The target is a cyclic nucleotide-binding domain-containing protein.

Target sequence: MAGKFVISKGNDGKSYFVLKAGNGEVILQSQGYSSQSACENGIESVRKNSQDDGRFEKKTAKDGRFYFGLNASNGQQIGKSQMYKSESGRNNGISSVARNAPDAKVVEE

Starting nanobody, numbered sequentially along its chain: EVQLVESGGGLVQAGGSLRLSCVASGIIEGYDVMAWYRQPPGNERDWVATIVNGDIDYADSVKGRFTVSRDNAKNTLYLQMNSLEPEDTATYYCWDFRNDIWGQGTLVTVSS

Backbone model:
């Protein structure tokens, strides 16, 4: 089952997206965008950049938990993962984003 | 800082129902990306359900039995659990994805 991007408007008036894996679990979240069209451009950037392993930045939080960012070619972060308790969980999350993002359809909420 | 507090857990016989609540102690900035997870005794934390505004998804093991809803005026996320099975025994957590805030959990025990 293919994953999906879900666009929603936050209580701050900005547009956000998340990427859900095929099972429905959220695996990547966006920053806030000033418009829906900017948010949609961010989604297209995720589709493209998730296919380049070098765009994923593995990170360790101050409390020792693991996460990752996904960066555009200009170095800006375009997505951030959940926190994982292990490196293997984080690495599986990276693979999940790469697998789900290219063909995920967009749902507006 | 936002805090999440789960409640409504308890002991229930198989086939029974419980409704869990997750109350946020403040305004969650950004958008409403919330989830329920559960941790069975001695096991890893498993994903249960995710809500992004009106877009709700469930793990296969709970589809048709569990329902997520939200009361935004009360900053409360609900998990209605029906047709409970012993395999649903776990500590249930709500989670604010964007801020990475977890509640302390509420224990659900389903006896056979």
């Amino acid at each position: 089952m293919a994953g999906k991007f879900v666009i929603s408007k936050g209580n701050d008036g900005k547009s956000y997206f998340v990427l859900k894996a095929g099972n429905g679990e959220v695996i990547l979240q966006s920053q806030g965008y000033s418009s829906q069209s900017a948010c949609e451009n961010g989604i297209e950037s995720v589709r493209k950049n998730s296919q380049d392993d070098g765009r994923f930045e593995k990170k360790t939080a101050k409390d020792g938990r693991f996460y990752f960012g996904l960066n555009a070619s200009n170095g800006q972060q375009i997505g951030k993962s959940q926190m994982y308790k292990s490196e293997s969980g984080r690495n599986n999350g990276i693979s999940s984003v790469a697998r789900n993002a290219p063909d995920a359809k967009v749902v507006e909420e | 800082e936002v805090q999440l507090v789960e409640s409504g857990g308890g002991l229930v016989q198989a086939g029974g129902s419980l409704r869990l609540s997750c109350v946020a102690s403040g305004i969650i900035e950004g958008y409403d990306v919330m989830a329920w997870y559960r941790q069975p005794p001695g096991n890893e934390r498993d994903w249960v359900a995710t809500i992004v505004n009106g877009d709700i998804d469930y793990a296969d093991s709970v589809k048709g039995r569990f329902t997520v809803s939200r009361d935004n005026a009360k900053n409360t996320l609900y998990l209605q659990m029906n047709s409970l099975e012993p395999e649903d025994t776990a500590t249930y957590y709500c989670w604010d994805f964007r801020n990475d805030i977890w509640g302390q959990g509420t224990l659900v025990t389903v006896s056979s």

Every structure and every effect on binding described here is a computed estimate, plausible but not measured.

What happens with N53→G in the nanobody's CDR2? Predicted binding is essentially unchanged, and the starting design remains the current lead. N53 only grazes the target's S8, K9 and E109, and glycine makes no lasting contact, so there seems to be little to lose here.

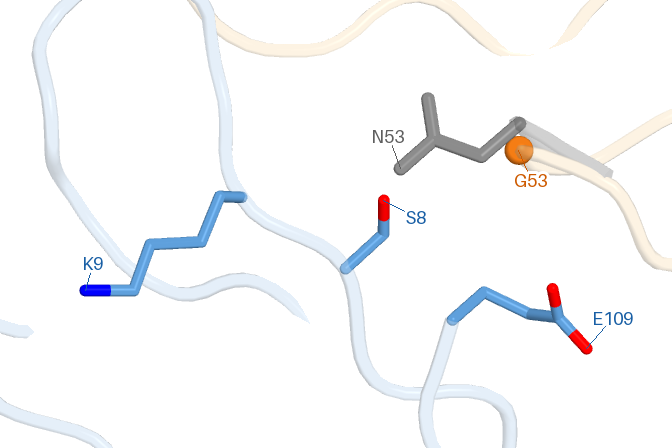
N53→G near the target's S8, K9 and E109, with the old side chain in gray, the new one in orange and target residues in blue. Dashes in these pictures mark polar contacts in a single prediction; only those that persist from model to model count as bonds in the text.

How does Y31→N in CDR1 fare? It is predicted to strengthen binding and becomes the current lead. The tyrosine rests against the target's Y16 and V18. Asparagine keeps the Y16 contact, gives up V18 and forms a hydrogen bond to the target's S8, which suggests that a compact polar group suits this spot better than a large ring.

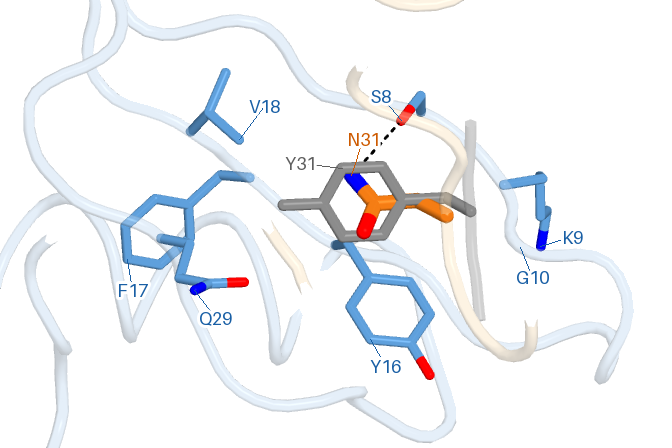
Y31→N with the target's S8, Y16, V18 and Q29.

What does R98→Y do in CDR3? Predicted affinity falls sharply, and the substitution is set aside. The arginine lies against the target's Y16 and Q29 and forms hydrogen bonds to Q29 and the backbone of S30. Losing those bonds may matter, but the variant cannot be placed reliably on the target, so the tyrosine's contacts are unknown.

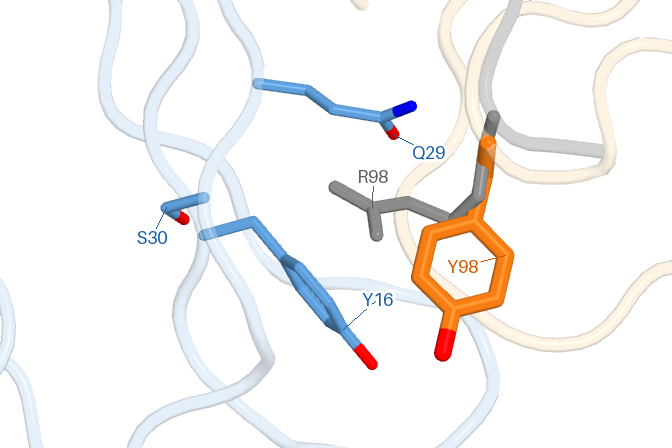
R98→Y with the target's Y16, Q29 and S30.

What if G30→F in CDR1 is combined with V52→F, D55→E and D57→E in CDR2? The variant ranks far lower and is dropped. In the current lead, the backbone of G30 bonds to the target's N11, V52 sits on the target's V6 and V18, and both aspartates form salt bridges with its K4 and K20. Glutamate preserves the charge but reaches farther, and both phenylalanines add bulk, so crowding is plausible. With no trustworthy model of the complex, however, no single substitution can be blamed.

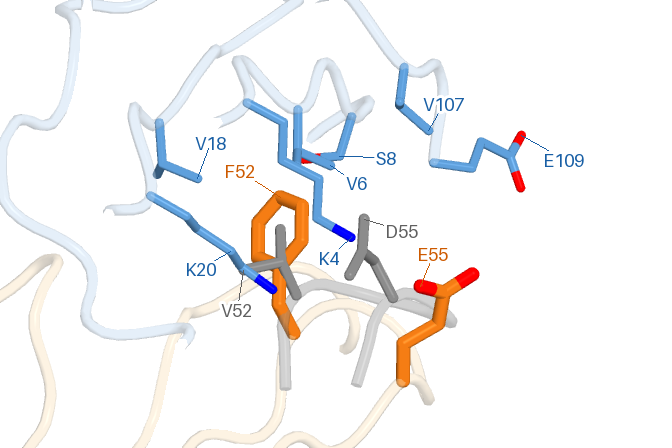
V52→F and D55→E with the target's K4, V6, V18, K20 and E109.

How does binding respond to T50→N in CDR2? The substitution is predicted to improve it, and this variant takes over as the current lead. Threonine simply leans on the target's K20, whereas asparagine touches V26 and forms hydrogen bonds to the backbone of G24 and V26. Its amide probably suits the exposed backbone where this target loop meets a strand. Elsewhere, the binder's Y37 gains a hydrogen bond to the target's Q82 and its D100 a salt bridge with K80, though CDR2 loses its contacts with V6 and a backbone bond to K20.

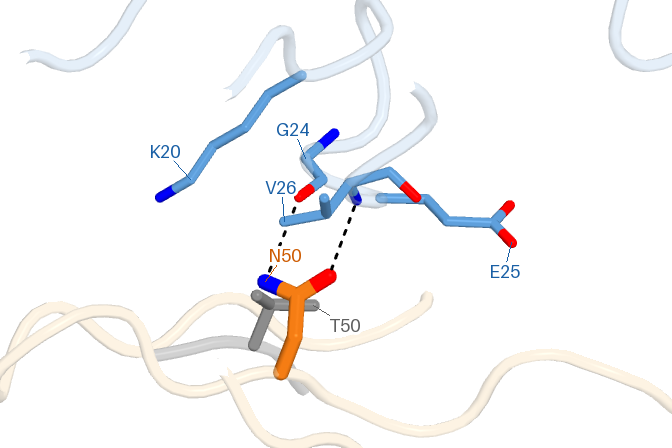
T50→N with the target's K20, G24, E25 and V26.

What does R98→Y do with N50 in place? It is predicted to weaken binding, so arginine stays. Tyrosine keeps the contact with the target's Y16 but loses the hydrogen bond to the S30 backbone, and the binder's D100 switches its salt bridge from the target's K80 to R65. In these surroundings, the ring appears to offer nothing in return for the lost bond.

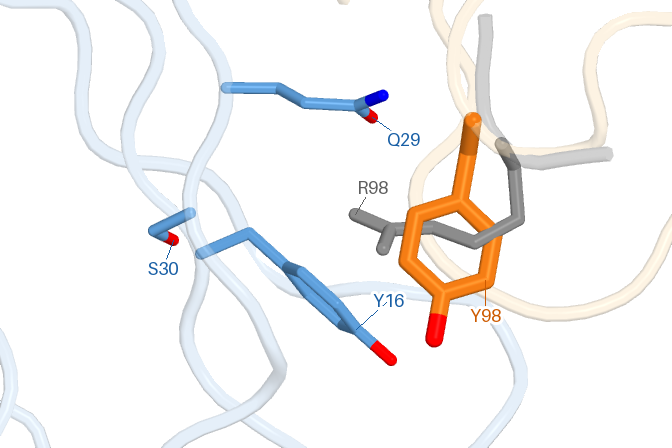
R98→Y beside the target's Y16, Q29 and S30.

And R98→F? Predicted affinity drops steeply, and the current lead stands. Phenylalanine lies against the target's Y16 and Q29, but its side chain cannot form hydrogen bonds. The bond to S30 disappears, as does the salt bridge from the binder's D100 to the target's K80. Nonpolar contact alone seems a poor replacement for arginine here.

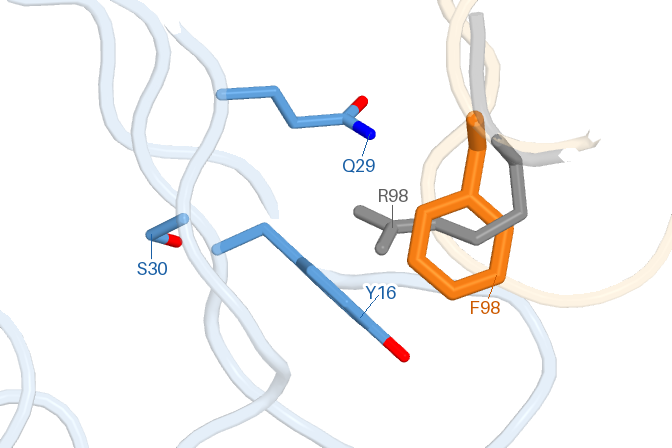
R98→F with the target's Y16, Q29 and S30.

What comes of making N31→F, N50→T, G54→S and R98→F together? This variant ranks much lower and is not kept. F31 spreads over the target's S8, Y16 and V18, and S54 in CDR2 adds a hydrogen bond to its E109. Meanwhile, T50 gives up the bonds to the target's G24 and V26 backbone, and F98 again loses the one to S30. The reversal at position 50 and the phenylalanine at 98 are each unfavorable in single-substitution comparisons and could account for the result, leaving the value of the other two unclear.

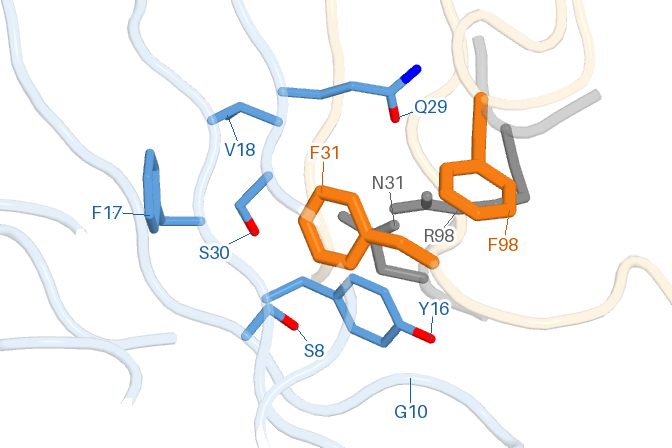
N31→F and R98→F with the target's S8, Y16, V18, Q29 and S30.

How does D55→W in CDR2 compare with the current lead? It is predicted to impair binding and is left behind. The aspartate forms a salt bridge with the target's K20 while sitting close to the like-charged E109. Tryptophan removes that repulsion and still touches E109, but it sacrifices the salt bridge, which appears to be worth more.

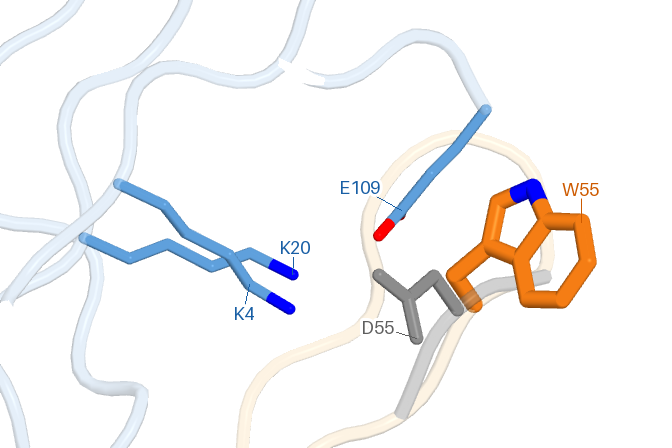
D55→W with the target's K4, K20 and E109.

What about D32→N in CDR1 along with F97→Y, R98→Y and D100→Y in CDR3? Predicted affinity rises greatly, and all four substitutions pass into the current lead. N32 only brushes the target's N11. Y97 keeps the phenylalanine's contact with the target's V26 and its backbone bond to Q29, but no longer rests against Q29 or Q82. Y98 lies against the target's Y16 and K80, and its backbone bonds to Q29 and K80. Y100 trades a salt bridge for broad contact with the target's K80, Q82 and M83, plus a hydrogen bond to the S81 backbone.

Elsewhere, the binder's N50 gains a bond to the target's K20, while CDR1 loses its backbone bonds to N11. Since R98→Y ranks lower by itself, the new neighbors probably let the loop settle differently, although no one substitution can take the credit.

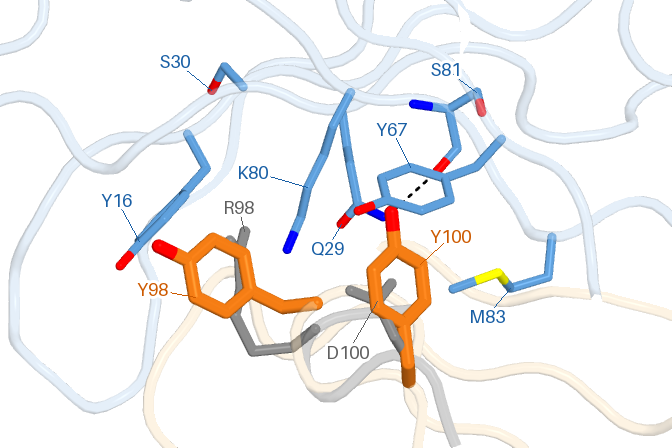
D100→Y and R98→Y with the target's Y16, Q29, K80, S81 and M83.

What is the effect of G30→V in CDR1? The variant ranks lower, so glycine is retained. G30 only skims the target around G10, N11, D12 and Y16. With valine, the backbone bonds to N11, but the binder's N50 and D55 both lose hydrogen bonds to the target's K20. A side chain here may shift the binder at the expense of CDR2.

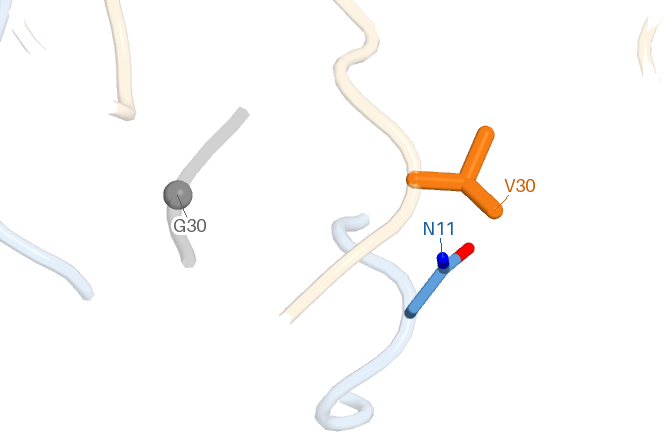
G30→V near the target's N11, with the old binder laid onto the new pose.

And G30→W at the same position? Binding is predicted to weaken, leaving the current lead in place. Tryptophan gains contact with the target's G10 and Y16, but the binder's Y98 loses its backbone bond to K80. As with valine, a local gain comes with a loss elsewhere, hinting that glycine's small size or flexibility helps the rest of the interface fit.

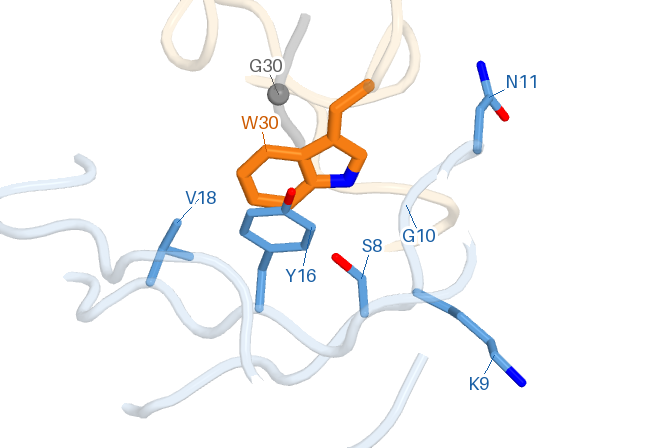
G30→W near the target's G10, N11 and Y16, with the old binder laid onto the new pose.

Where does the combination of N50→T, N53→G, Y97→F and Y98→L rank? It ranks far lower and is discarded. T50 touches the target's V26 but lacks asparagine's bonds to K20 and G24. G53 loses a hydrogen bond to the target's E109 backbone, which N53 makes in the current lead. F97 and L98 keep their respective contacts with the target's V26 and Y16, but the loop's backbone bonds to Q29 and K80 vanish. The loss of hydrogen bonds across two loops is a likely cause, though the shares cannot be separated.

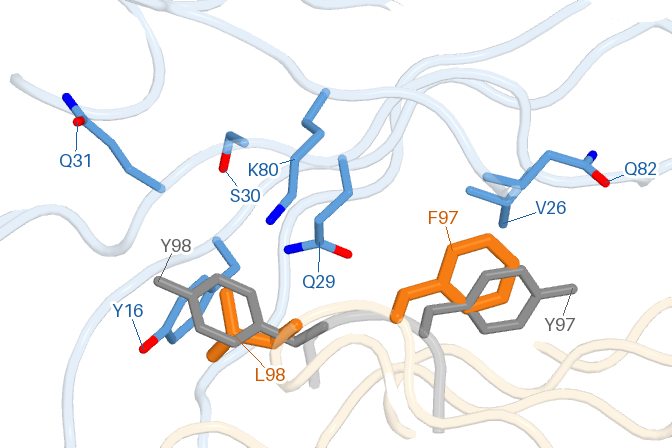
Y98→L and Y97→F with the target's Y16, V26, Q29 and K80.

What follows from N32→S in CDR1? Predicted affinity falls, and asparagine stays. N32 has only a glancing contact with the target's N11, and serine has no persistent one. CDR1 regains its backbone bonds to N11 while the binder's Y100 loses touch with the target's Q82. The contacts at position 32 itself do not explain the outcome.

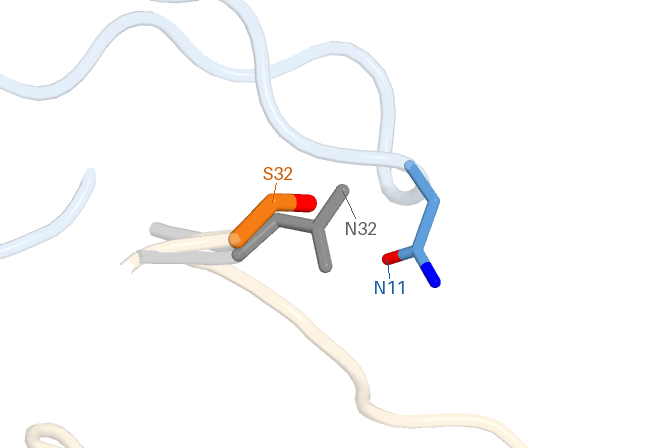
N32→S near the target's N11.

How do W95→Y, Y97→P, Y98→K and Y100→F fare together in CDR3? They are predicted to impair binding severely, and none is carried forward. Y95 exchanges tryptophan's packing against the target's M83 for contact with Q82 and a bond to the M83 backbone. P97 touches the target's Q29 but loses V26 and the backbone bond to Q29, as might be expected of a residue with no backbone NH. K98 keeps the contact with the target's Y16 and the bond to K80, but not the bond to Q29. F100 rests on the target's Y67, K80 and M83 but, lacking a hydroxyl, makes no bond to S81. Together, these changes probably loosen the loop's fit.

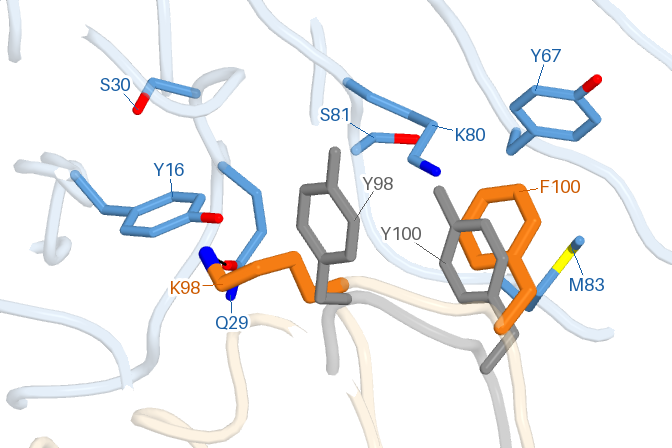
Y100→F and Y98→K with the target's Y16, Q29, Y67, K80, S81 and M83.

What does Y58→R do in CDR2? It ranks lower, and the current lead is kept. Both side chains make only marginal contact with the target's N23. The binder's D55 loses its backbone bond to the target's K20, while CDR1 regains its bonds to N11. Any effect is probably indirect, as the local contacts offer no explanation.

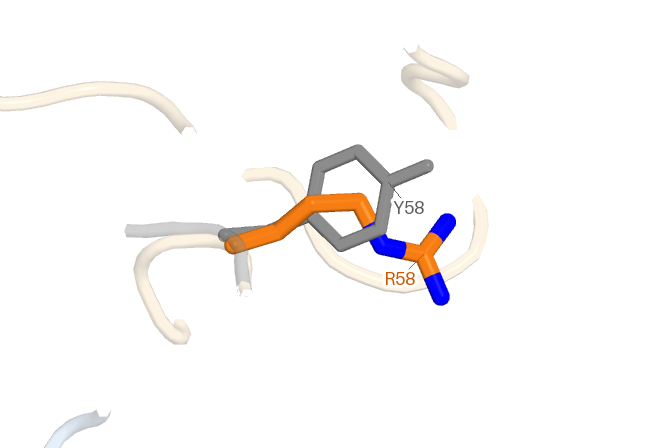
Y58→R, with no target residue close enough to be drawn.

Which design ranks highest overall? It is the one carrying Y31→N, D32→N, T50→N, F97→Y, R98→Y and D100→Y. It is predicted to bind far more strongly than the starting nanobody, and its interface is modelled with confidence.

Final sequence: EVQLVESGGGLVQAGGSLRLSCVASGIIEGNNVMAWYRQPPGNERDWVANIVNGDIDYADSVKGRFTVSRDNAKNTLYLQMNSLEPEDTATYYCWDYYNYIWGQGTLVTVSS

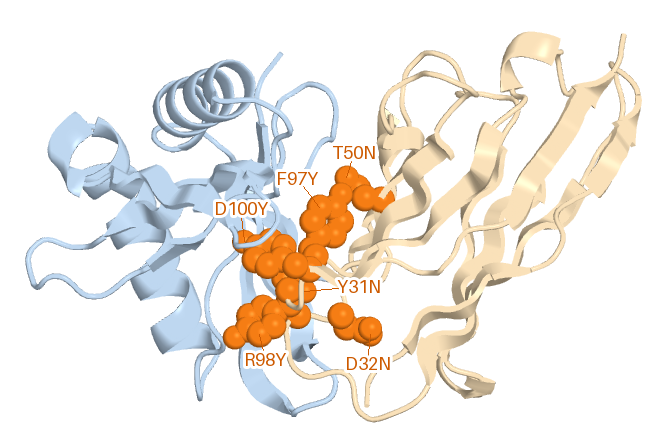
The whole final complex, with the target in pale blue, the binder in pale orange and the side chains that differ from the start as orange spheres.

What does this target want from a binder? In CDR2, the predictions favor short acidic side chains at 55 and 57 facing the target's K4 and K20, a valine at 52 over its V6 and V18, and an asparagine at 50 that can bond to the backbone around G24. In CDR1, they favor asparagine at 31 beside the target's Y16, with glycine at 30 and asparagine rather than serine at 32. In CDR3, they favor tyrosines at 97, 98 and 100, introduced as a set alongside N32. These cover the target's Y16, V26 and the stretch from K80 to M83, where the binder's W95 also rests, and the loop's backbone bonds to Q29 and K80.

The predictions argue against added bulk at binder position 30, replacing the charge at 55 with a large ring, arginine at 58, an aromatic residue introduced alone at 98, and combinations that strip away the hydrogen bonds of CDR2 and CDR3.